An exposed hydrophobic surface bordered by charged groups poses a double problem: a binder has to cover the nonpolar side chains closely while giving partners to the polar atoms it takes away from water. The site considered here, on a DUF952 domain-containing protein from Kitasatospora, has this mixed character, and the binder is a 126-residue nanobody. All structures and binding effects described below come from prediction, and none has been measured.

Target sequence: MIYHLAPLDDWLHDPGRPYAAASLLTDGFIHCSADEQTVLAVANAFFAEAQGPLMALLIEESLVEPMVKWEAPDGEPPAGATPGILFPHVYGRLNRTAVVGLEKLERGPDGRWATLLPWS

Starting nanobody: QVQLVESGGGPVEAGGSLRLSCAASGRTDSIIYTAWFRQAPGKEREFLSVLLNFGDYTSIADSVKGRFTMSRDPAKITVYLQMNGLKPEDTAVYYCAAFHFRPNGGGRYRGGELDWGQGTQVTVSS

Predicted starting complex, target first:
């Protein structure tokens, strides 16, 4: 199980085609995380000011059609990430059939992303 | 599997309005989102709008923003596409599609699937 953090609007954009995060154009791959602790760290590091719903896509790696490489972070990992973690990178558009679940991120009382809740 | 049936298409004069319906049946409890697409003759299928089935979030393509709106009934099994200010270039077959998990129950997801309706023709005369 790997996780991709996406604004809901990005995931729902052009839903008849494979999913593309903006990073596919800028970095050449889609950024994923290995666990929920790291997802929250990434959300607070890069999506602290995000408007609208923020989702974690639950991805079954064996169903992903593009190449997945597990790579060290560029520089320091986000604060609160699991120590020593590698980051799965999806080198191409993500086939939506690889998504096996959704979780929504919720802010705590301090306004930081604090929990992931199952979809529904 | 989820079965989808579109309705509400037909001929309409330019400037007119239509409301399309997409009724879902089958394993509807697994639907995550429902979307509208259209395909004009000789063109690729075009995304129009999407509605998240849990919550009220919708998104609509720039090409139809301000003219088309998407909604659903309170029971959340039928979605609608309200089309206003119709133009001849809106002539197309309109499809709904549903993205869903766990098509056969069992408490675990099996991966996502996008199921399509059969389409409804909209023809806008000048």

Residues are numbered sequentially along each chain, without an antibody numbering scheme. In the starting model, the nanobody's Y33 (CDR1), F37 and F47 (framework) and V50 (CDR2) gather around target P15. CDR2 residues L52, F54 and Y57 cover target L8, D9, L12, W119 and S120. From CDR3, F99 meets target W11 and R96, while F101 and G112 reach the target segment from V99 to G101. Each step makes a substitution in the nanobody and is compared with the parent sequence, the best design up to that point.

Step 1, F101A, ranks lower than the parent sequence. The CDR3 phenylalanine lies against target V99, V100 and G101, and with alanine the complex has no reliable predicted arrangement. A methyl group probably leaves bare most of the surface that the ring covers.

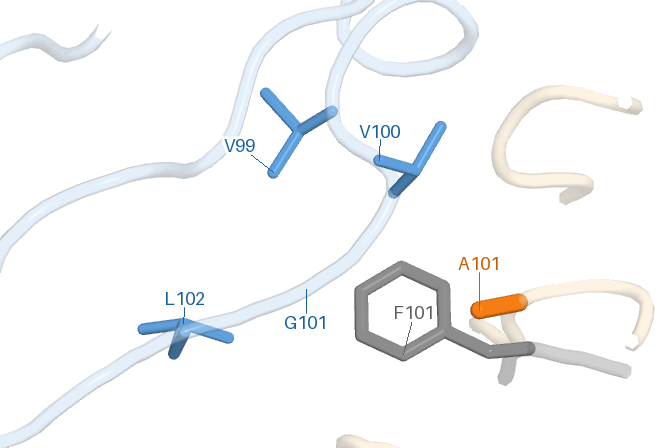
F101A beside target V99, V100, G101 and L102, with the old side chain in gray, the new one in orange and target residues in blue. Dashes in these pictures mark polar contacts in a single prediction; the discussion ignores those that don't recur across predictions.

In step 2, G112R also ranks lower. The CDR3 glycine makes a backbone-to-backbone hydrogen bond with target V99, whereas the arginine variant cannot be placed with confidence. A long cationic side chain may be hard to accommodate so close to target R96.

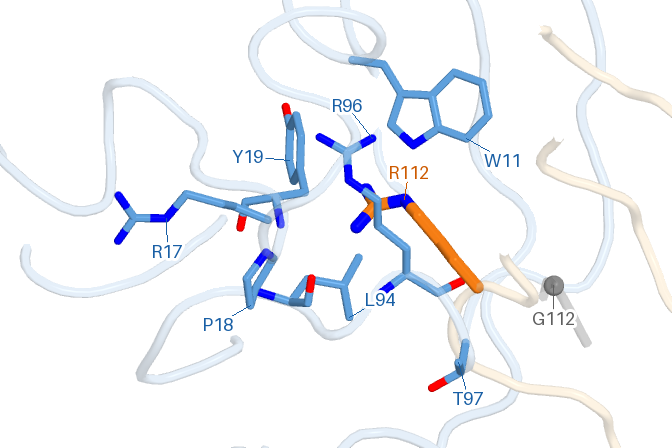
G112R laid onto the earlier design's pose, near target W11, R96 and T97.

F54L, in step 3, leaves the ranking about where it is. The phenylalanine in CDR2 touches target W119 and S120, and leucine keeps only W119. Nonpolar contact with the tryptophan seems to be enough here, with little depending on the serine. The parent sequence keeps F54.

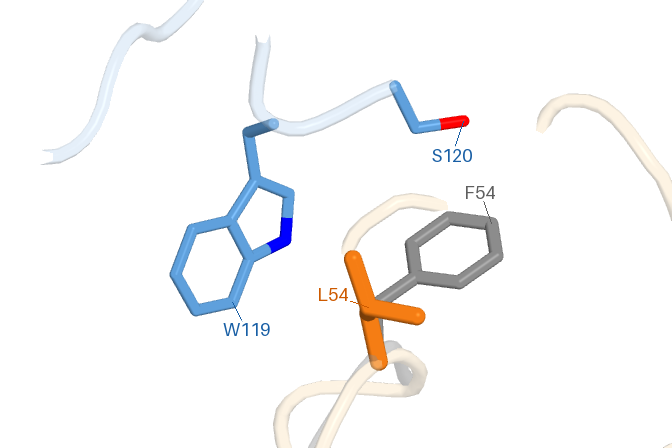
F54L with target W119 and S120.

Step 4 tries P103R, which ranks level with the parent sequence. Neither residue at this CDR3 position has a lasting contact with the target, which may be why so different a side chain is tolerated. Elsewhere, nanobody Y57 stops packing against target D9. The substitution is not carried forward.

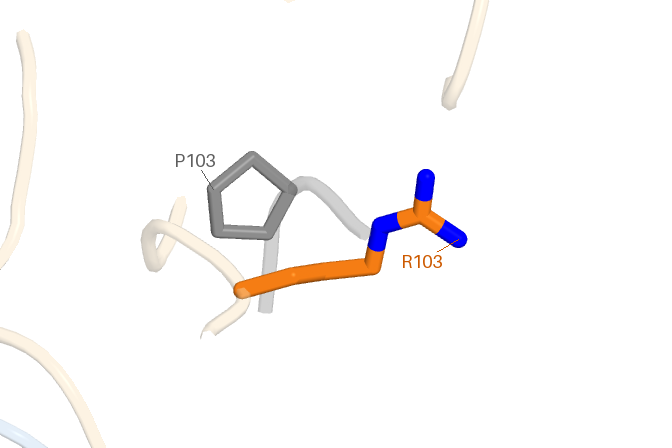
P103R, with no target residue close enough to be drawn.

With Y57W in step 5, the design ranks lower. The CDR2 tyrosine rests against target L8, D9 and L12 and hydrogen-bonds to D9, but tryptophan yields no dependable model of the complex. The indole is larger and carries its donor in a different place, so it may be unable to serve both the leucines and the carboxylate.

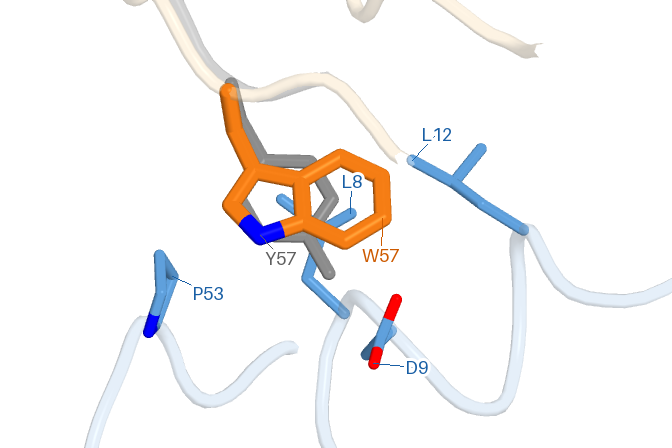
Y57W laid onto the earlier design's pose, with target L8, D9, L12 and P53.

Y57L, step 6, likewise ranks lower and leaves the docking uncertain. Leucine could offer nonpolar surface to target L8 and L12, but it is shorter than tyrosine and has no donor for D9. Together, the two variants suggest that the position favors tyrosine's particular pairing of a ring and a terminal hydroxyl.

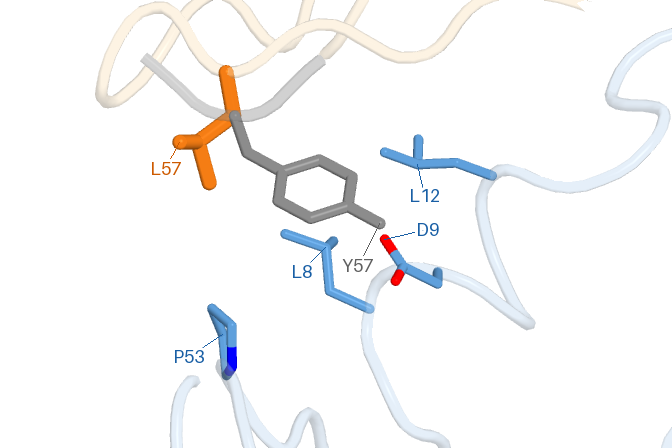
Y57L with target L8, D9, L12 and P53.

In step 7, G112L ranks about the same as the parent sequence. Leucine contacts target W11 in place of the glycine's backbone bond to target V99. Meanwhile nanobody Y33 loses target W11, Y57 loses its packing on target D9, and F101 loses target V99. The gain and losses may roughly cancel, and the result suggests that bulk alone does not explain the arginine outcome. Glycine stays for now.

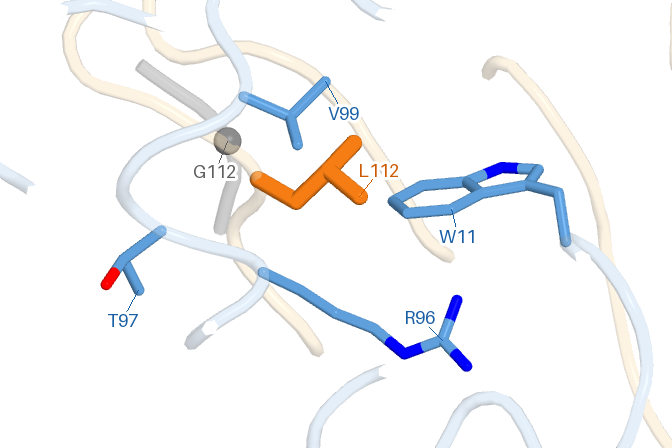
G112L with target W11, R96, T97 and V99.

Step 8 introduces Y33W and ranks lower. The CDR1 tyrosine sits among target W11, L12 and P15, in the middle of the hydrophobic patch, and with tryptophan the prediction settles on no clear binding mode. The fused rings may not fit a space enclosed by these residues.

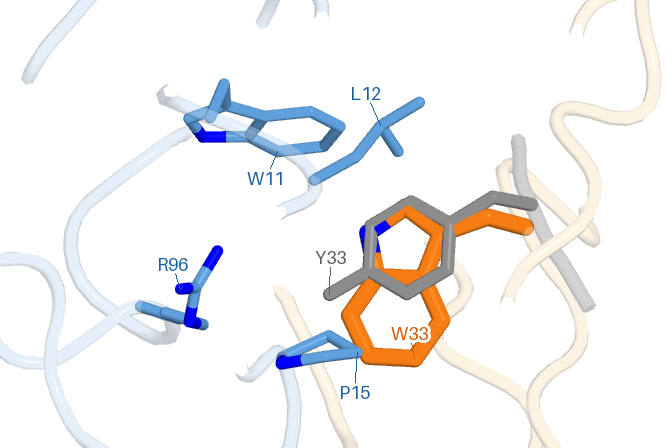
Y33W with target W11, L12, P15 and R96.

Y33S ranks lower too, in step 9, again without a trustworthy placement. Serine retains a hydroxyl but lacks the ring that spans target W11, L12 and P15. Since both a larger and a smaller residue fall behind, the position appears to need a close match in shape.

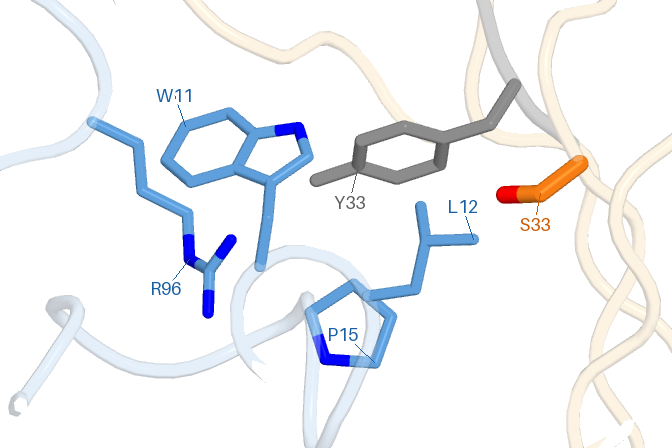
Y33S with target W11, L12, P15 and R96.

At step 10, G112S ranks far higher and becomes the parent sequence. The serine itself only grazes target T97, and the glycine's backbone bond to target V99 is no longer seen at this position. The new contacts come from nearby nanobody R110, which now lies against target L63 and T97 and hydrogen-bonds to the T97 backbone. In this design, nanobody G111 bonds to the target V99 backbone and E113 touches target T97. A small polar side chain may favor a CDR3 conformation that presents its neighbors well, something neither leucine nor arginine appears to do.

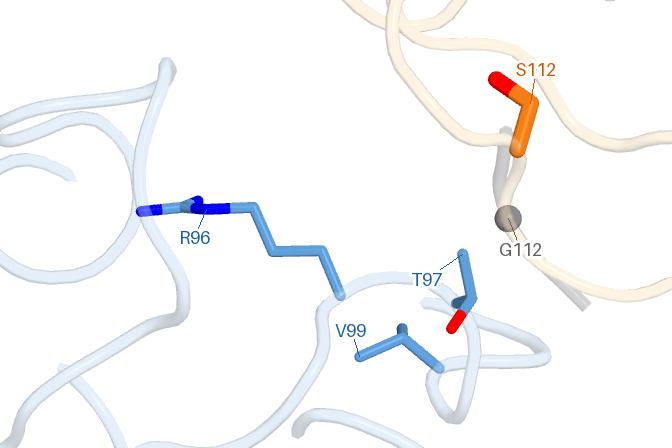
G112S with target R96, T97 and V99.

F101L, tested in step 11 on the serine-containing parent sequence, ranks far lower. The ring's contacts with target V99, V100 and G101 give way to an unresolved interface. Leucine is hydrophobic, so this result and the alanine one point to a need for breadth or flatness. Glycine has no side chain, and a ring can lie close to the backbone at target G101.

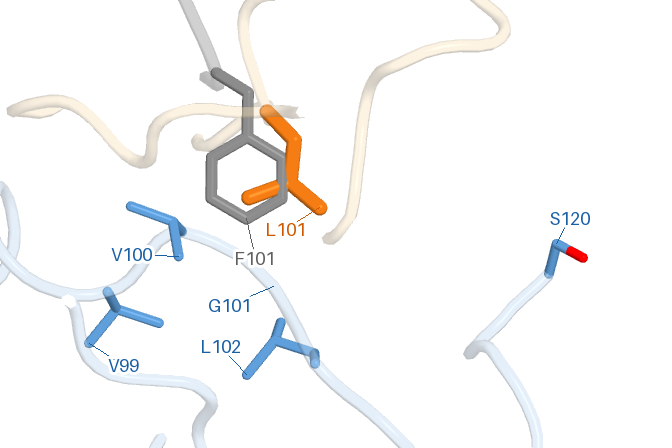
F101L with target V99, V100, G101, L102 and S120.

For R110L in step 12, the rank is far lower. The CDR3 arginine packs against target L63 and T97 and hydrogen-bonds to T97, including its backbone, while leucine merely brushes L63. Nanobody G111 also loses its bond to target V99, and E113 loses target T97. Nanobody S112 picks up backbone partners at target R96, T97 and V99, but these do not make up the difference. Arginine's reach and hydrogen-bond donors probably help to hold this part of the loop in place.

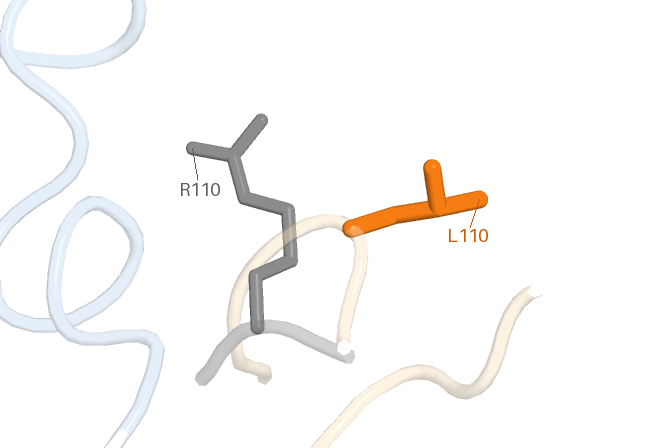
R110L, with the old binder laid onto the new pose and no target residue close enough to be drawn.

Step 13, L52P, ranks far lower. The CDR2 leucine bridges target L8 and W119, whereas proline reaches only target L12. Nanobody F54 gains target L8 and gives up S120. The effect extends to CDR3, where S112 bonds to the backbone of target R96 and V99, and R110 loses target L63 and its bond to the T97 backbone. Proline's short reach and constrained backbone may alter how the whole nanobody sits.

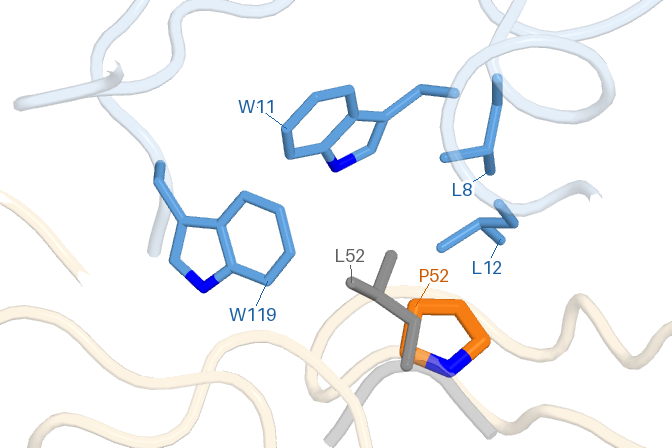
L52P with target L8, W11, L12 and W119.

The design ranks far lower with F99M in step 14. The CDR3 phenylalanine packs against target W11 and R96, and methionine keeps no consistent contact. Nanobody F101 also loses target V99 and R110 lets go of target T97, although Y57 gains target P53. A rigid aromatic ring suits both an indole and an arginine side chain, and a flexible thioether probably cannot anchor the loop in the same way.

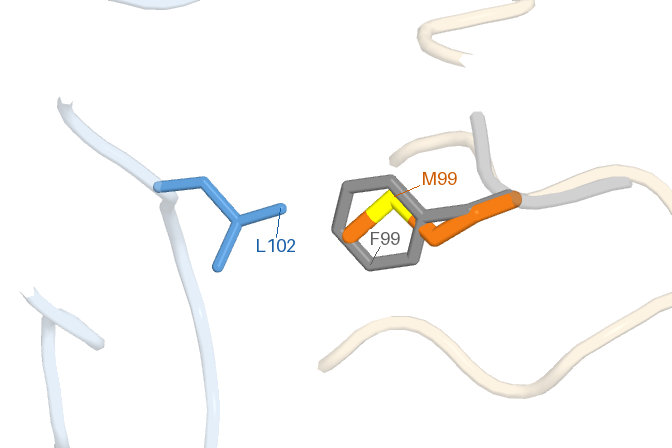
F99M, with the old binder laid onto the new pose and target L102 drawn.

In step 15, R110D ranks lower than the parent sequence. The arginine's contacts with target L63 and T97 disappear, and the nanobody shifts, leaving aspartate in marginal contact with target G16. Nanobody F47, Y57 and Y109 gain target D14, P53 and P18, respectively, but Y57 loses L12 and its hydrogen bond to D9, and nanobody F99 loses W11. A short carboxylate cannot donate to a backbone carbonyl, which may explain why this end of the interface releases.

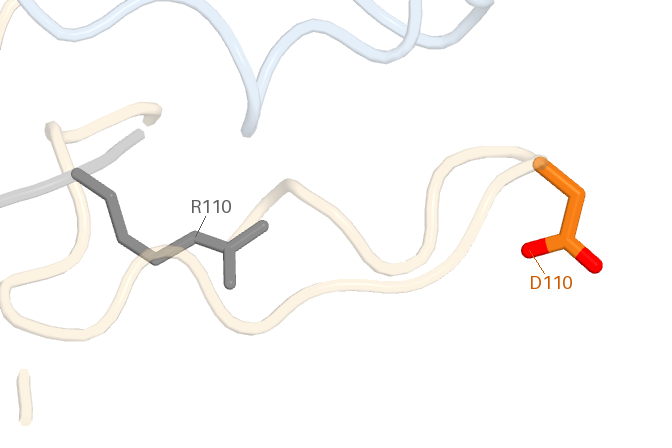
R110D, with the old binder laid onto the new pose and no target residue close enough to be drawn.

F101W, in step 16, ranks higher and joins G112S in the parent sequence. Tryptophan keeps the phenylalanine's contacts with target V99, V100 and G101 and extends to L102. The broader ring presumably covers more of this strand, in keeping with the lower ranks of alanine and leucine.

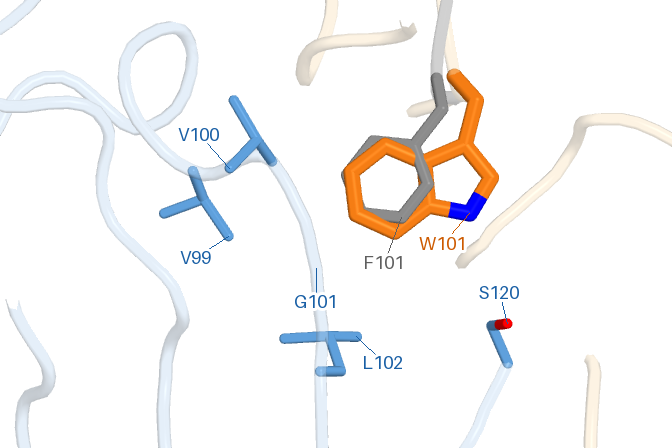
F101W with target V99, V100, G101, L102 and S120.

Step 17 makes R110W, and it ranks far lower. Where arginine lies along target L63 and T97 and bonds to the T97 backbone, tryptophan gives no convincing docked structure. As with leucine and aspartate, the likely shortfall is the lack of a long, flexible side chain ending in hydrogen-bond donors.

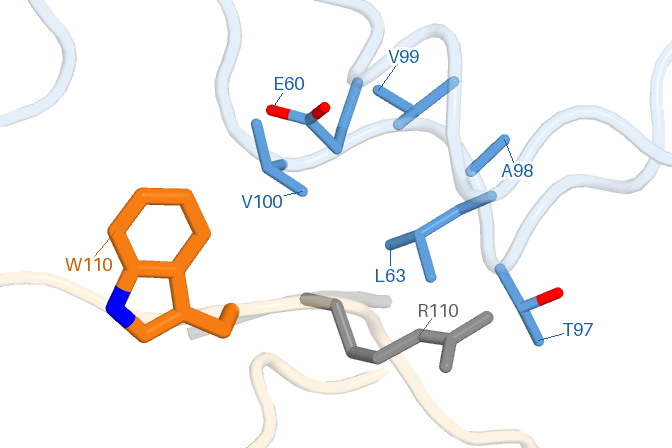
R110W with target E60, L63, T97, A98, V99 and V100.

The best design overall is F101W/G112S, which ranks far higher than the starting nanobody and has a confidently predicted interface.

Final sequence: QVQLVESGGGPVEAGGSLRLSCAASGRTDSIIYTAWFRQAPGKEREFLSVLLNFGDYTSIADSVKGRFTMSRDPAKITVYLQMNGLKPEDTAVYYCAAFHWRPNGGGRYRGSELDWGQGTQVTVSS

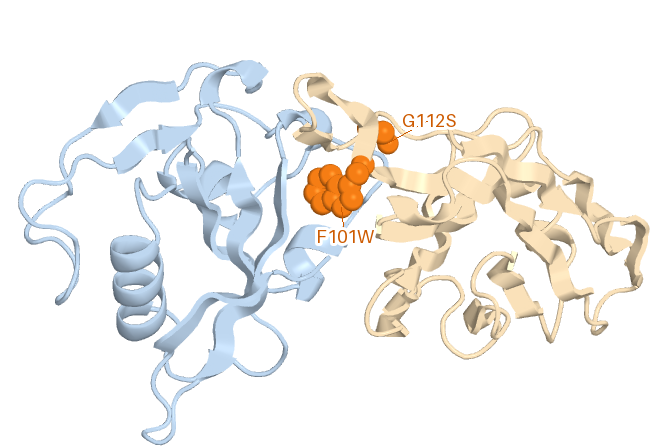
The whole final complex, with the target in pale blue, the nanobody in pale orange and the side chains that differ from the start as orange spheres.

Against this target, the predictions favor close-fitting hydrophobic cover flanked by well-placed hydrogen bonds. On the patch formed by target L8, W11, L12 and P15, they favor tyrosine at nanobody position 33, leucine at 52, phenylalanine at 99, and tyrosine at 57, where it also bonds to target D9. Nanobody F37, F47 and V50 complete the cover around target P15 and G16, though they are untested. Along target V99 to L102, the preference is for a broad aromatic at nanobody position 101, with tryptophan the best of those tried. Near target L63 and T97, it is for arginine at 110 supported by serine at 112, with the G111 backbone bonding to target V99.

Nanobody position 54 tolerates leucine and 103 tolerates arginine, with no predicted gain. The models disfavor resizing either interface tyrosine, removing the aromatic ring at 99 or 101, placing proline at 52 or arginine at 112, and exchanging R110 for a hydrophobic or acidic residue.